The surface that this nanobody covers on its target, a DsrH family protein from Methanothrix, is made up of helical segments, strands and neighboring loops. It is rich in aspartate and glutamate, with arginines and nonpolar side chains among them.

Target sequence: MGPVVFLVDSPPYSYERAFGALNAAAVCLPIGSAVALYADGVYLALADQRGHLAGLLYAYPEIDVFAHEPSMAERGLLSCDLLDRVEMLDDLEFVERIKSFRAMVVM

Starting nanobody sequence: QVQLQESGGGLVQAGGSLRLSCAASGRDLDLYIMGWFRQAPGKEREFVAAIYWRSGNTKYVDSVKGRFTISRDNSKNTVYLEMNSLKPEDTAVYYCGAADIAVYNTRLPEGYDYWGQGTQVTVSS

Modelled complex:
């Protein structure tokens, strides 16, 4: 089984959805995992100071989290504070990073 | 196909500064990630910092945030690591690495296809 990217492409209406994506990535660390934020999922990139999400990210520094910059720009988020762990990638970089994963799971 | 040469290491007192350079040659780096890793005696090679060549987007290990700065100069095909407020714990051989952007984890040395020979940084107390 190759590496898996967990794509978050809708807004996290509840804590459970955001927690689920990060926890699934953590469970998949032995085969390689990352979290990709696209479309409305980019709202997860904001520094919201929710303890459980921040704690999970700090517990698993090996999980790359990257966000689609055009999705951020379209939503006016480029000037906002982002979580430290989030890499903001342009359209080409985002697509090319996704290609490194064997599978994509939409959360 | 990518050749990397580090320079700028040396002996420095705690609290001092050093600037490491990594000259790259062999191909266009547009869709590459350039990284600095370090290896202390008896330890595994660990991630320090990385930069996406195209966007200039950077990332750092927590222990160096606010002290180290990675940057690149397109005209010289060179990556830099500006190291300030150095501590004895920063003593290691520092390696420059290059990875195709289609790497699944930018913090793991296994994702990097090309490496320099390393440069020694020694921080005395």
């Amino acid at each position: 089984m190759g590496p898996v990217v967990f794509l978050v492409d809708s807004p996290p209406y509840s804590y459970e959805r955001a927690f689920g994506a990060l926890n699934a990535a953590a469970v998949c660390l032995p085969i390689g995992s990352a979290v990709a934020l696209y479309a409305d999922g980019v709202y997860l990139a904001l520094a919201d100071q929710r303890g459980h999400l921040a704690g999970l990210l700090y517990a698993y520094p090996e999980i790359d989290v990257f966000a689609h910059e055009p999705s951020m720009a379209e939503r006016g988020l480029l000037s906002c504070d982002l979580l430290d762990r989030v890499e903001m990638l342009d359209d080409l970089e985002f697509v090319e990073r996704i290609k490194s994963f064997r599978a994509m799971v939409v959360m | 196909q990518v050749q990397l040469q580090e320079s700028g290491g040396g002996l420095v007192q705690a609290g001092g500064s050093l600037r490491l350079s990594c000259a790259a040659s062999g191909r266009d780096l547009d869709l590459y990630i350039m990284g600095w890793f370090r290896q202390a005696p008896g330890k595994e090679r660990e991630f320090v910092a990385a930069i996406y060549w195209r966007s200039g987007n950077t990332k750092y290990v927590d222990s160096v945030k606010g002290r180290f700065t990675i940057s690149r100069d397109n005209s010289k095909n060179t990556v830099y690591l500006e190291m300030n407020s150095l501590k004895p714990e920063d003593t290691a051989v520092y390696y420059c690495g290059a990875a195709d952007i289609a790497v699944y984890n930018t913090r793991l040395p296994e994702g990097y296809d090309y490496w320099g020979q390393g440069t020694q940084v020694t921080v005395s107390s």

All structures and outcomes here are predictions from a structural model, plausible but untested by experiment. In each round, a script makes substitutions in the reference, the best binder so far. Residues are numbered sequentially along each chain, not by an antibody numbering scheme.

## Round 1

The binder receives Leu31→Glu in CDR1 and Tyr52→Ile in CDR2. Leu31 rests on target Leu92, while Tyr52 lies against target Leu89 and hydrogen-bonds to Glu87 and Arg97. In the model, this mutant looks like a large step backward. It has no reliable bound position, so its contacts are unknown. Either a new charge near an acidic surface or the loss of the tyrosine could be responsible.

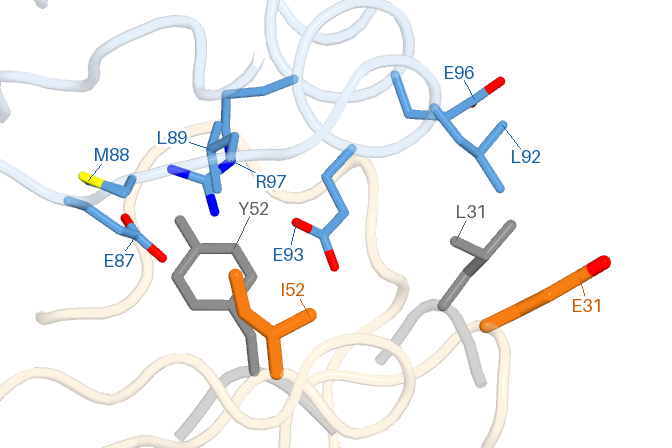
Leu31→Glu and Tyr52→Ile, with old side chains in gray, new ones in orange, and target residues including Glu87, Leu89, Leu92 and Arg97 in blue. Here and below, any dashes link polar atoms that lie close in one sampled model; the discussion ignores those that don't recur across predictions.

## Round 2

Asn57→His in CDR2 is paired with Asn105→Lys in CDR3. The asparagines hydrogen-bond to the target backbone at Met88 and Glu62, respectively. When both are replaced, contact with the target should weaken sharply. The model cannot place this variant with confidence. Larger side chains may fit poorly so near the target backbone, although the substitutions cannot be judged separately.

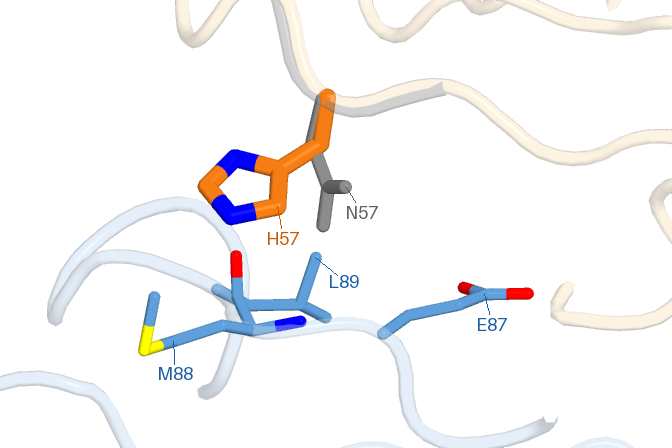
Asn57→His, overlaid on the earlier design's pose, beside target Glu87, Met88 and Leu89.

## Round 3

Gly111→Leu alters a CDR3 residue with no persistent target contact. The predicted interaction benefits, and the variant becomes the reference. Leu111 makes no lasting contact either, so contacts do not explain the gain. Leucine permits fewer backbone conformations than glycine and may steady the loop.

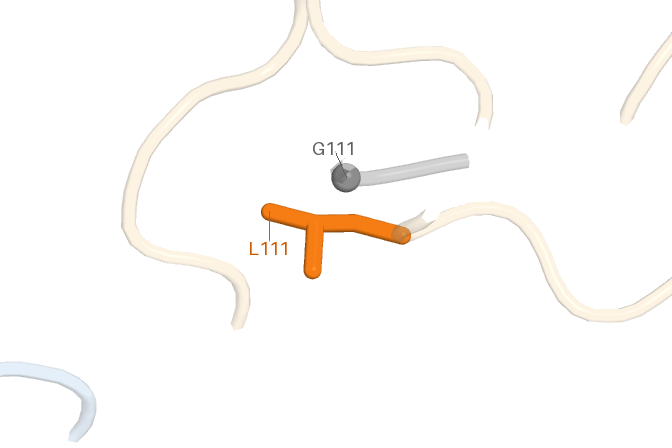
Gly111→Leu, with no target residue close enough to be drawn.

## Round 4

Val103→Ala and Asn105→Ser shorten CDR3 side chains. In the new reference, Val103 grazes target Arg97 and Ser100, and Asn105 hydrogen-bonds to target Asp64. The change seems to hurt predicted binding. The binder backbone bonds to target Arg97 through Ala103 and to target Ser100 through Ala102, but Ser105 only brushes the target. Lost valine bulk could matter, although this pair does not isolate it.

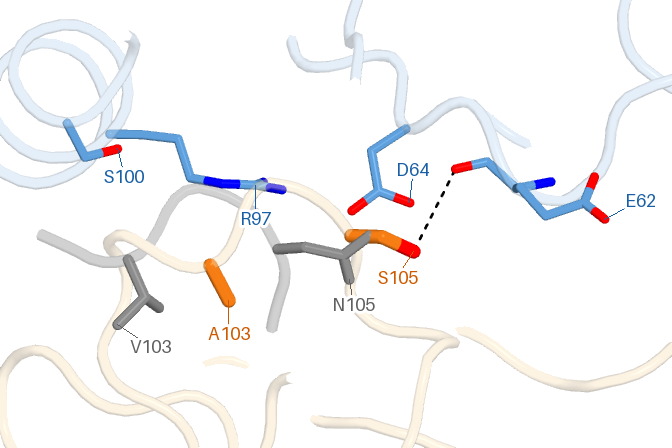
Val103→Ala and Asn105→Ser with target Glu62, Asp64, Arg97 and Ser100.

## Round 5

Asn57→Arg accompanies Val103→Trp. Asn57 hydrogen-bonds to target Glu69 and the Met88 backbone, while Val103 lightly touches target Arg97 and Ser100. The pair is predicted to disfavor complex formation. Arg57 keeps the backbone bond and forms a salt bridge with Glu69, and the Trp103 backbone bonds to Arg97. However, binder Tyr52 loses its bond to Arg97, and binder Lys59 its bridges to target Asp64 and Glu87. The added bulk may shift the interface.

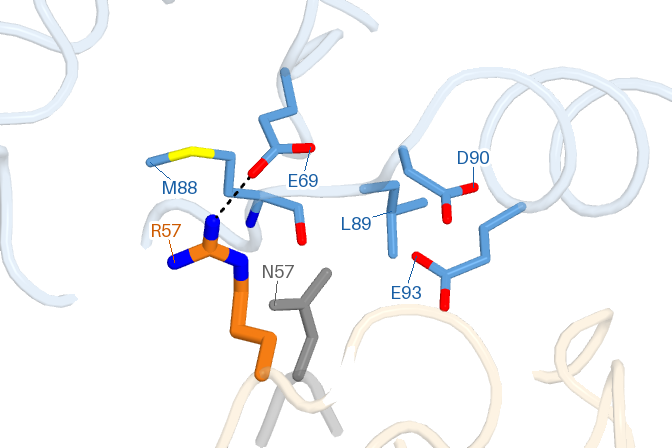
Asn57→Arg with target Glu69, Met88, Leu89, Asp90 and Glu93.

## Round 6

Arg54→Asn replaces a CDR2 residue that forms a salt bridge with target Asp90 and lies against Leu92 and Glu93. Frankly, the modelled mutant looks like a wash, and the reference stands. Asn54 scarcely reaches Asp90, which suggests that the arginine's contacts bring little net benefit.

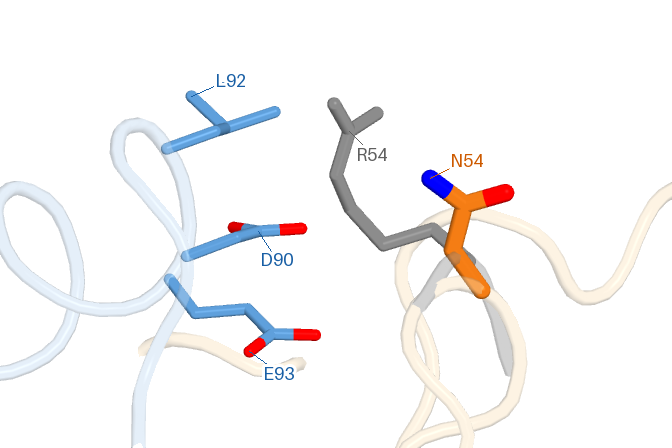
Arg54→Asn with target Asp90, Leu92 and Glu93.

## Round 7

Ile101→Pro and Val103→Ala both fall in CDR3. Ile101 sits against target Leu92 and Glu96, and Val103 skims target Arg97 and Ser100. With these substitutions applied, binding is expected to weaken greatly. No dependable complex emerges. Proline restricts the backbone and offers less nonpolar surface, so it may distort the loop, but the alanine may also contribute.

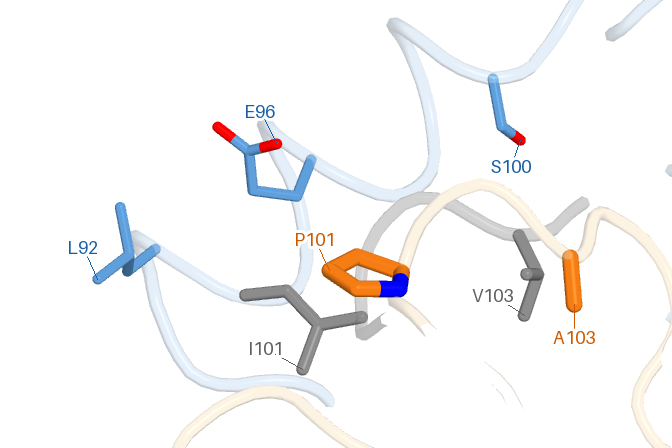
Ile101→Pro and Val103→Ala with target Leu92, Glu96 and Ser100.

## Round 8

Arg54→Lys and Lys59→Arg exchange basic residues in CDR2. Arg54 pairs with target Asp90, and Lys59 with target Asp64 and Glu87. The computed interaction is essentially unaffected, and neither substitution is kept. Lys54 has no stable contact, whereas Arg59 preserves the lysine's salt bridges. Again, the contacts of binder position 54 appear dispensable.

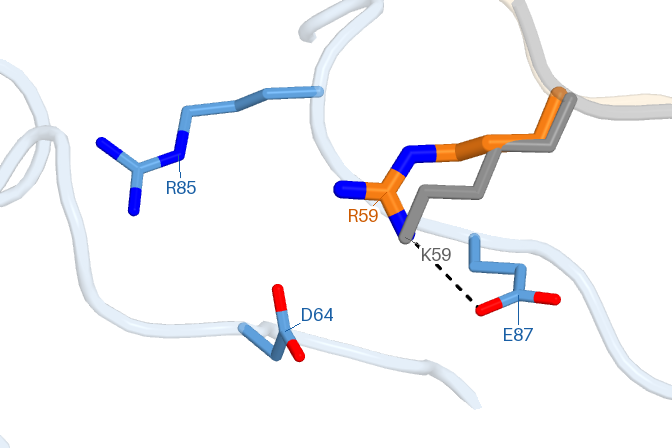
Lys59→Arg with target Asp64, Arg85 and Glu87.

## Round 9

CDR3 receives Ala102→Gly and Tyr104→Trp. Ala102 touches target Glu96. Tyr104 lies against target Pro3, Ser100 and Phe101, and its backbone hydrogen-bonds to Arg97 and Ser100. The change seems to help predicted binding, and both substitutions enter the reference. Trp104 retains the tyrosine's contacts and also reaches target Gly32, while Gly102 makes only glancing contact. The larger ring probably covers this mostly nonpolar patch better, although glycine's flexibility may share the credit.

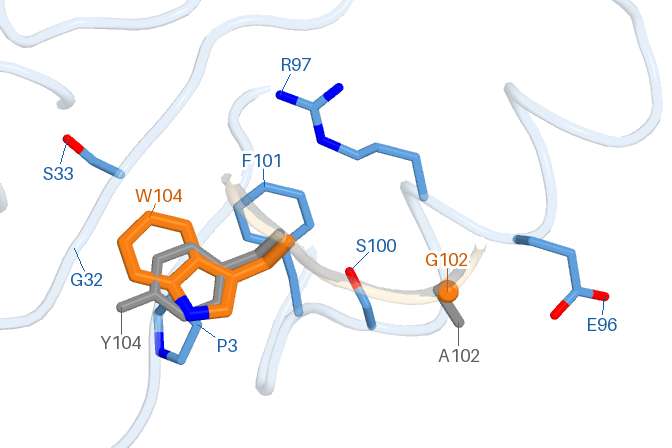
Ala102→Gly and Tyr104→Trp with target residues including Pro3, Gly32, Glu96, Ser100 and Phe101.

## Round 10

Asn105→Tyr is combined with Arg107→Lys in CDR3. Asn105 now only brushes target Asp64, while Arg107 forms a salt bridge with it and bonds to the target backbone at Glu62. The model indicates that the pair strongly disfavors complex formation. Tyr105 leans on Asp64 and some contacts appear elsewhere, but Lys107 loses hold of the target. Lysine may lack the necessary reach, or the ring may crowd the site.

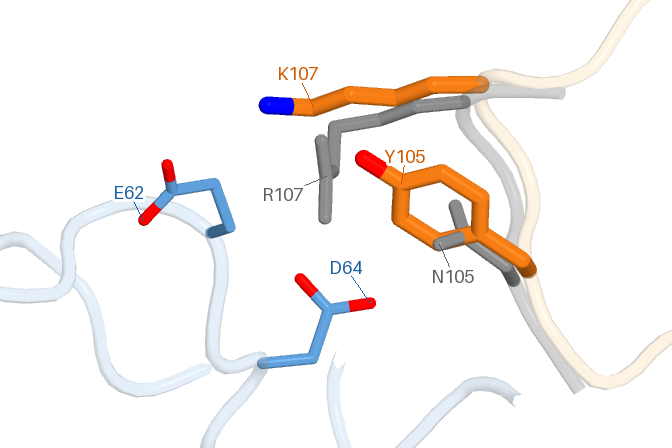
Asn105→Tyr and Arg107→Lys with target Glu62 and Asp64.

## Round 11

Arg54→Lys now comes with Asn105→Trp. Arg54 contacts target Asp90, Leu92 and Glu93, and Asn105 just reaches target Asp64. The mutant looks like a major setback in the model, which finds no convincing placement for it. Since Lys54 is tolerated in round 8, suspicion falls on the bulk of Trp105.

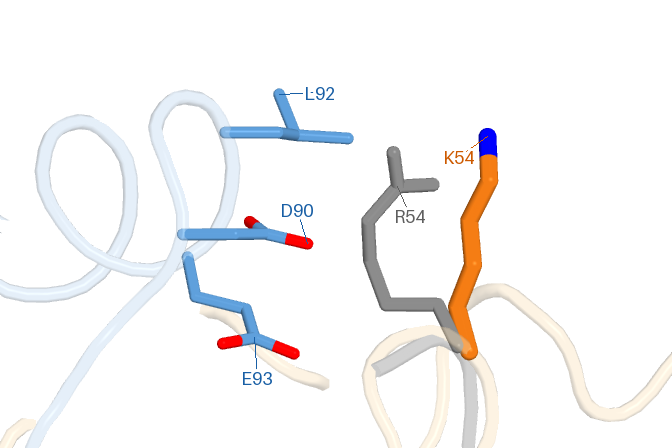
Arg54→Lys, overlaid on the earlier design's pose, beside target Asp90, Leu92 and Glu93.

## Round 12

Ser55→His enlarges a CDR2 residue that hydrogen-bonds to target Glu93. When it is applied, contact with the target is predicted to weaken markedly. His55 keeps the bond and presses against Glu93, and binder Tyr52 and Ile101 gain contacts, but binder Asn57 loses its bond to the target Met88 backbone. The ring may push CDR2 out of position.

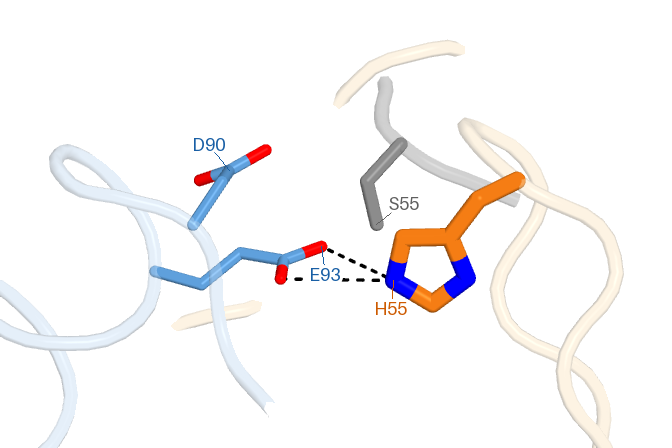
Ser55→His with target Asp90 and Glu93.

## Round 13

Val103→Ala is tested alone, at a residue in marginal contact with target Arg97 and Ser100. The modelled interaction suffers. The backbones of binder Ala103 and Gly102 gain hydrogen bonds, but binder Trp104 no longer rests on Ser100. Branched valine may shape the loop that presents the tryptophan, and its loss could be enough to explain round 4.

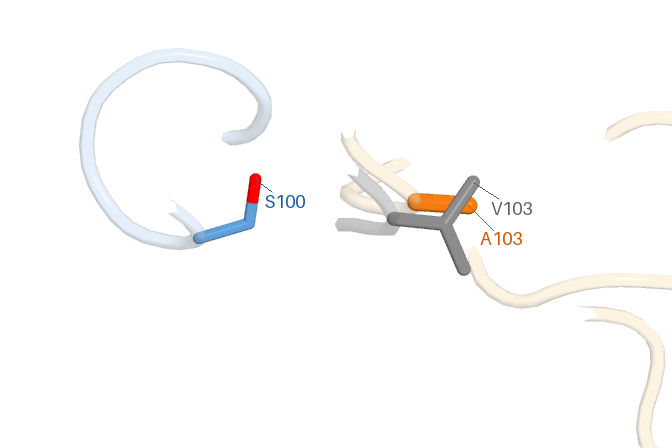
Val103→Ala with target Ser100.

## Round 14

Thr106→Glu adds a charge where CDR3 grazes target Glu87. The change seems to hurt predicted binding badly. Glu106 forms a salt bridge with target Arg97 but also approaches the negative Glu87, and binder Arg107 loses its bond to the target backbone. Repulsion and a disturbed loop probably outweigh the new bridge.

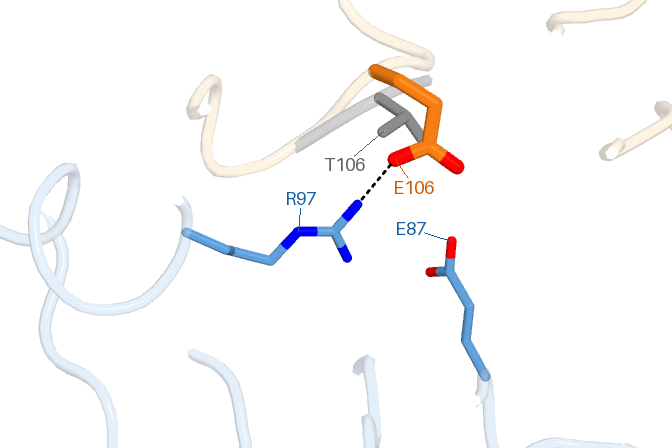
Thr106→Glu with target Glu87 and Arg97.

## Round 15

Arg54→Asp and Asn105→Asp replace the salt-bridge partner of target Asp90 and a loose neighbor of target Asp64, respectively. Together they likely disfavor complex formation, according to the model. Each new aspartate faces a like charge, and binder Arg107 loses its bridge to Asp64. Repulsion is a reasonable explanation, though each site's share is unknown.

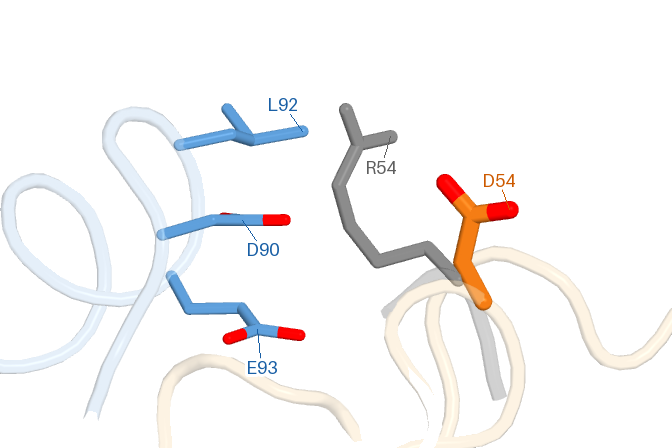
Arg54→Asp with target Asp90, Leu92 and Glu93.

## Round 16

Lys59→Arg is made alone, replacing a residue that bridges to target Asp64 and Glu87 and lies along the latter. The modelled mutant looks about level with the reference and is not adopted. Arg59 reproduces these contacts, suggesting that either long, positive side chain serves.

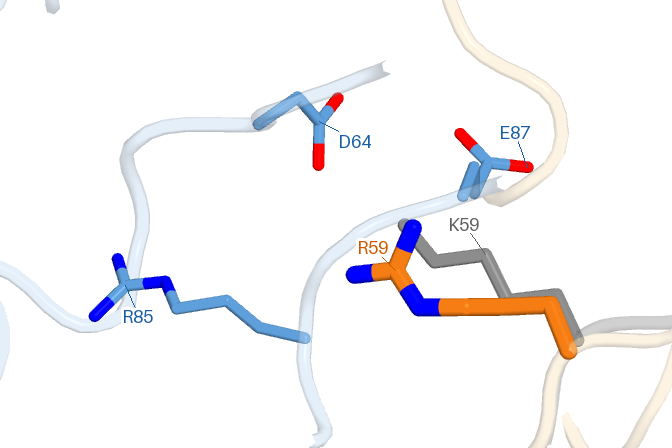
Lys59→Arg with target Asp64, Arg85 and Glu87.

## Round 17

Asn105→Ser and Thr106→Ile alter residues that barely reach target Asp64 and Glu87, respectively. When both are applied, contact with the target should strengthen, and this prediction makes the variant the reference. Ser105 hydrogen-bonds to Asp64, and Ile106 settles against Glu87. A compact hydroxyl suits a carboxylate, and isoleucine can cover glutamate's methylene groups without adding charge. Either or both may supply the gain.

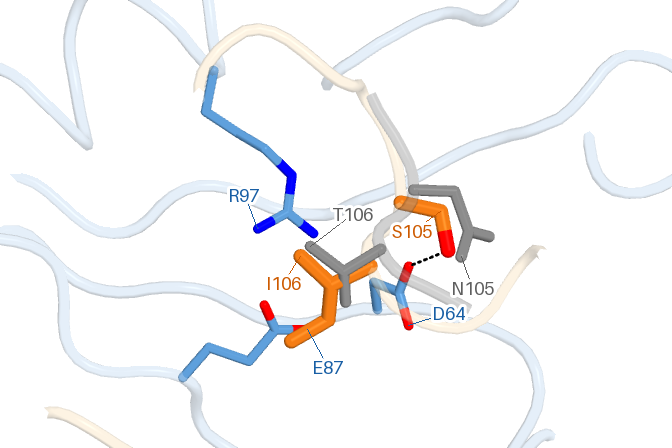
Asn105→Ser and Thr106→Ile with target Asp64, Glu87 and Arg97.

## Round 18

Gly102→Met adds a side chain where the binder skims target Glu96 and Ser100. The predicted interaction is largely unaffected, so glycine stays. Met102 lies across target Glu96, Lys99 and Ser100, and the backbone of binder Val103 gains a bond to Ser100. The cost of ordering a flexible side chain on a polar surface may offset these contacts.

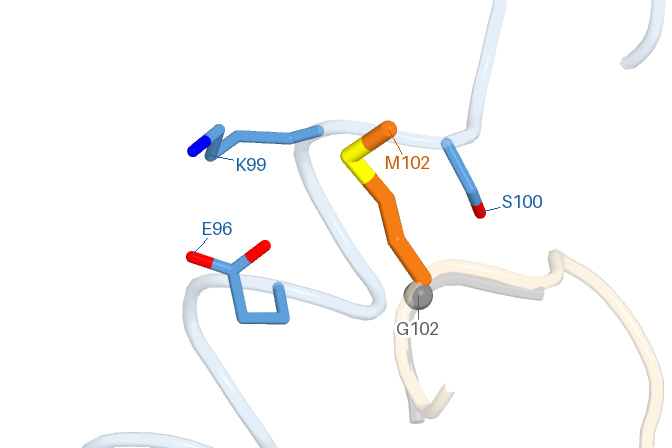
Gly102→Met with target Glu96, Lys99 and Ser100.

## What the target asks of a binder

The best design is that of round 17, carrying Ala102→Gly, Tyr104→Trp, Asn105→Ser, Thr106→Ile and Gly111→Leu. It is predicted to be far better than the starting nanobody, and its interface is modelled with confidence.

Final sequence: QVQLQESGGGLVQAGGSLRLSCAASGRDLDLYIMGWFRQAPGKEREFVAAIYWRSGNTKYVDSVKGRFTISRDNSKNTVYLEMNSLKPEDTAVYYCGAADIGVWSIRLPELYDYWGQGTQVTVSS

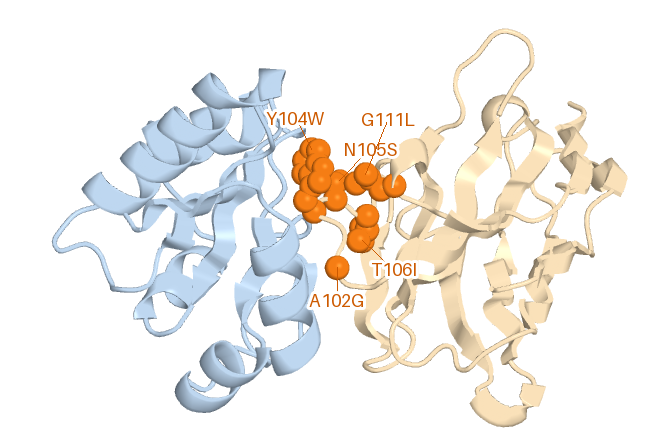
The final complex, with the target in pale blue, the binder in pale orange, and side chains that differ from the start as orange spheres.

CDR2 and CDR3 carry the modelled interface. In CDR3, the predictions favor a large aromatic residue at 104 against target Pro3, Gly32 and Phe101, with valine beside it at 103. They also favor branched nonpolar residues at 101 and 106, resting on the target's Leu92–Glu96 helical stretch and Glu87, respectively. Target Asp64 is best served by a small, neutral hydrogen-bond donor at binder position 105 and arginine at 107. Several of these preferences come from paired substitutions and remain tentative. Binder Leu111 helps on its own, without steady contact.

In CDR2, the predictions favor keeping Tyr52 against target Leu89 and Arg97, small Ser55 by target Glu93, Asn57 at the target Met88 backbone, and lysine or arginine at 59 near target Glu87. Binder positions 54 and 102 are more permissive.

The predictions argue against acidic residues facing the target's carboxylates and bulk at binder position 55, and probably against bulk at 57 or 105 and proline at 101. On this surface, an added contact is expected to be worth little if it displaces those already in place.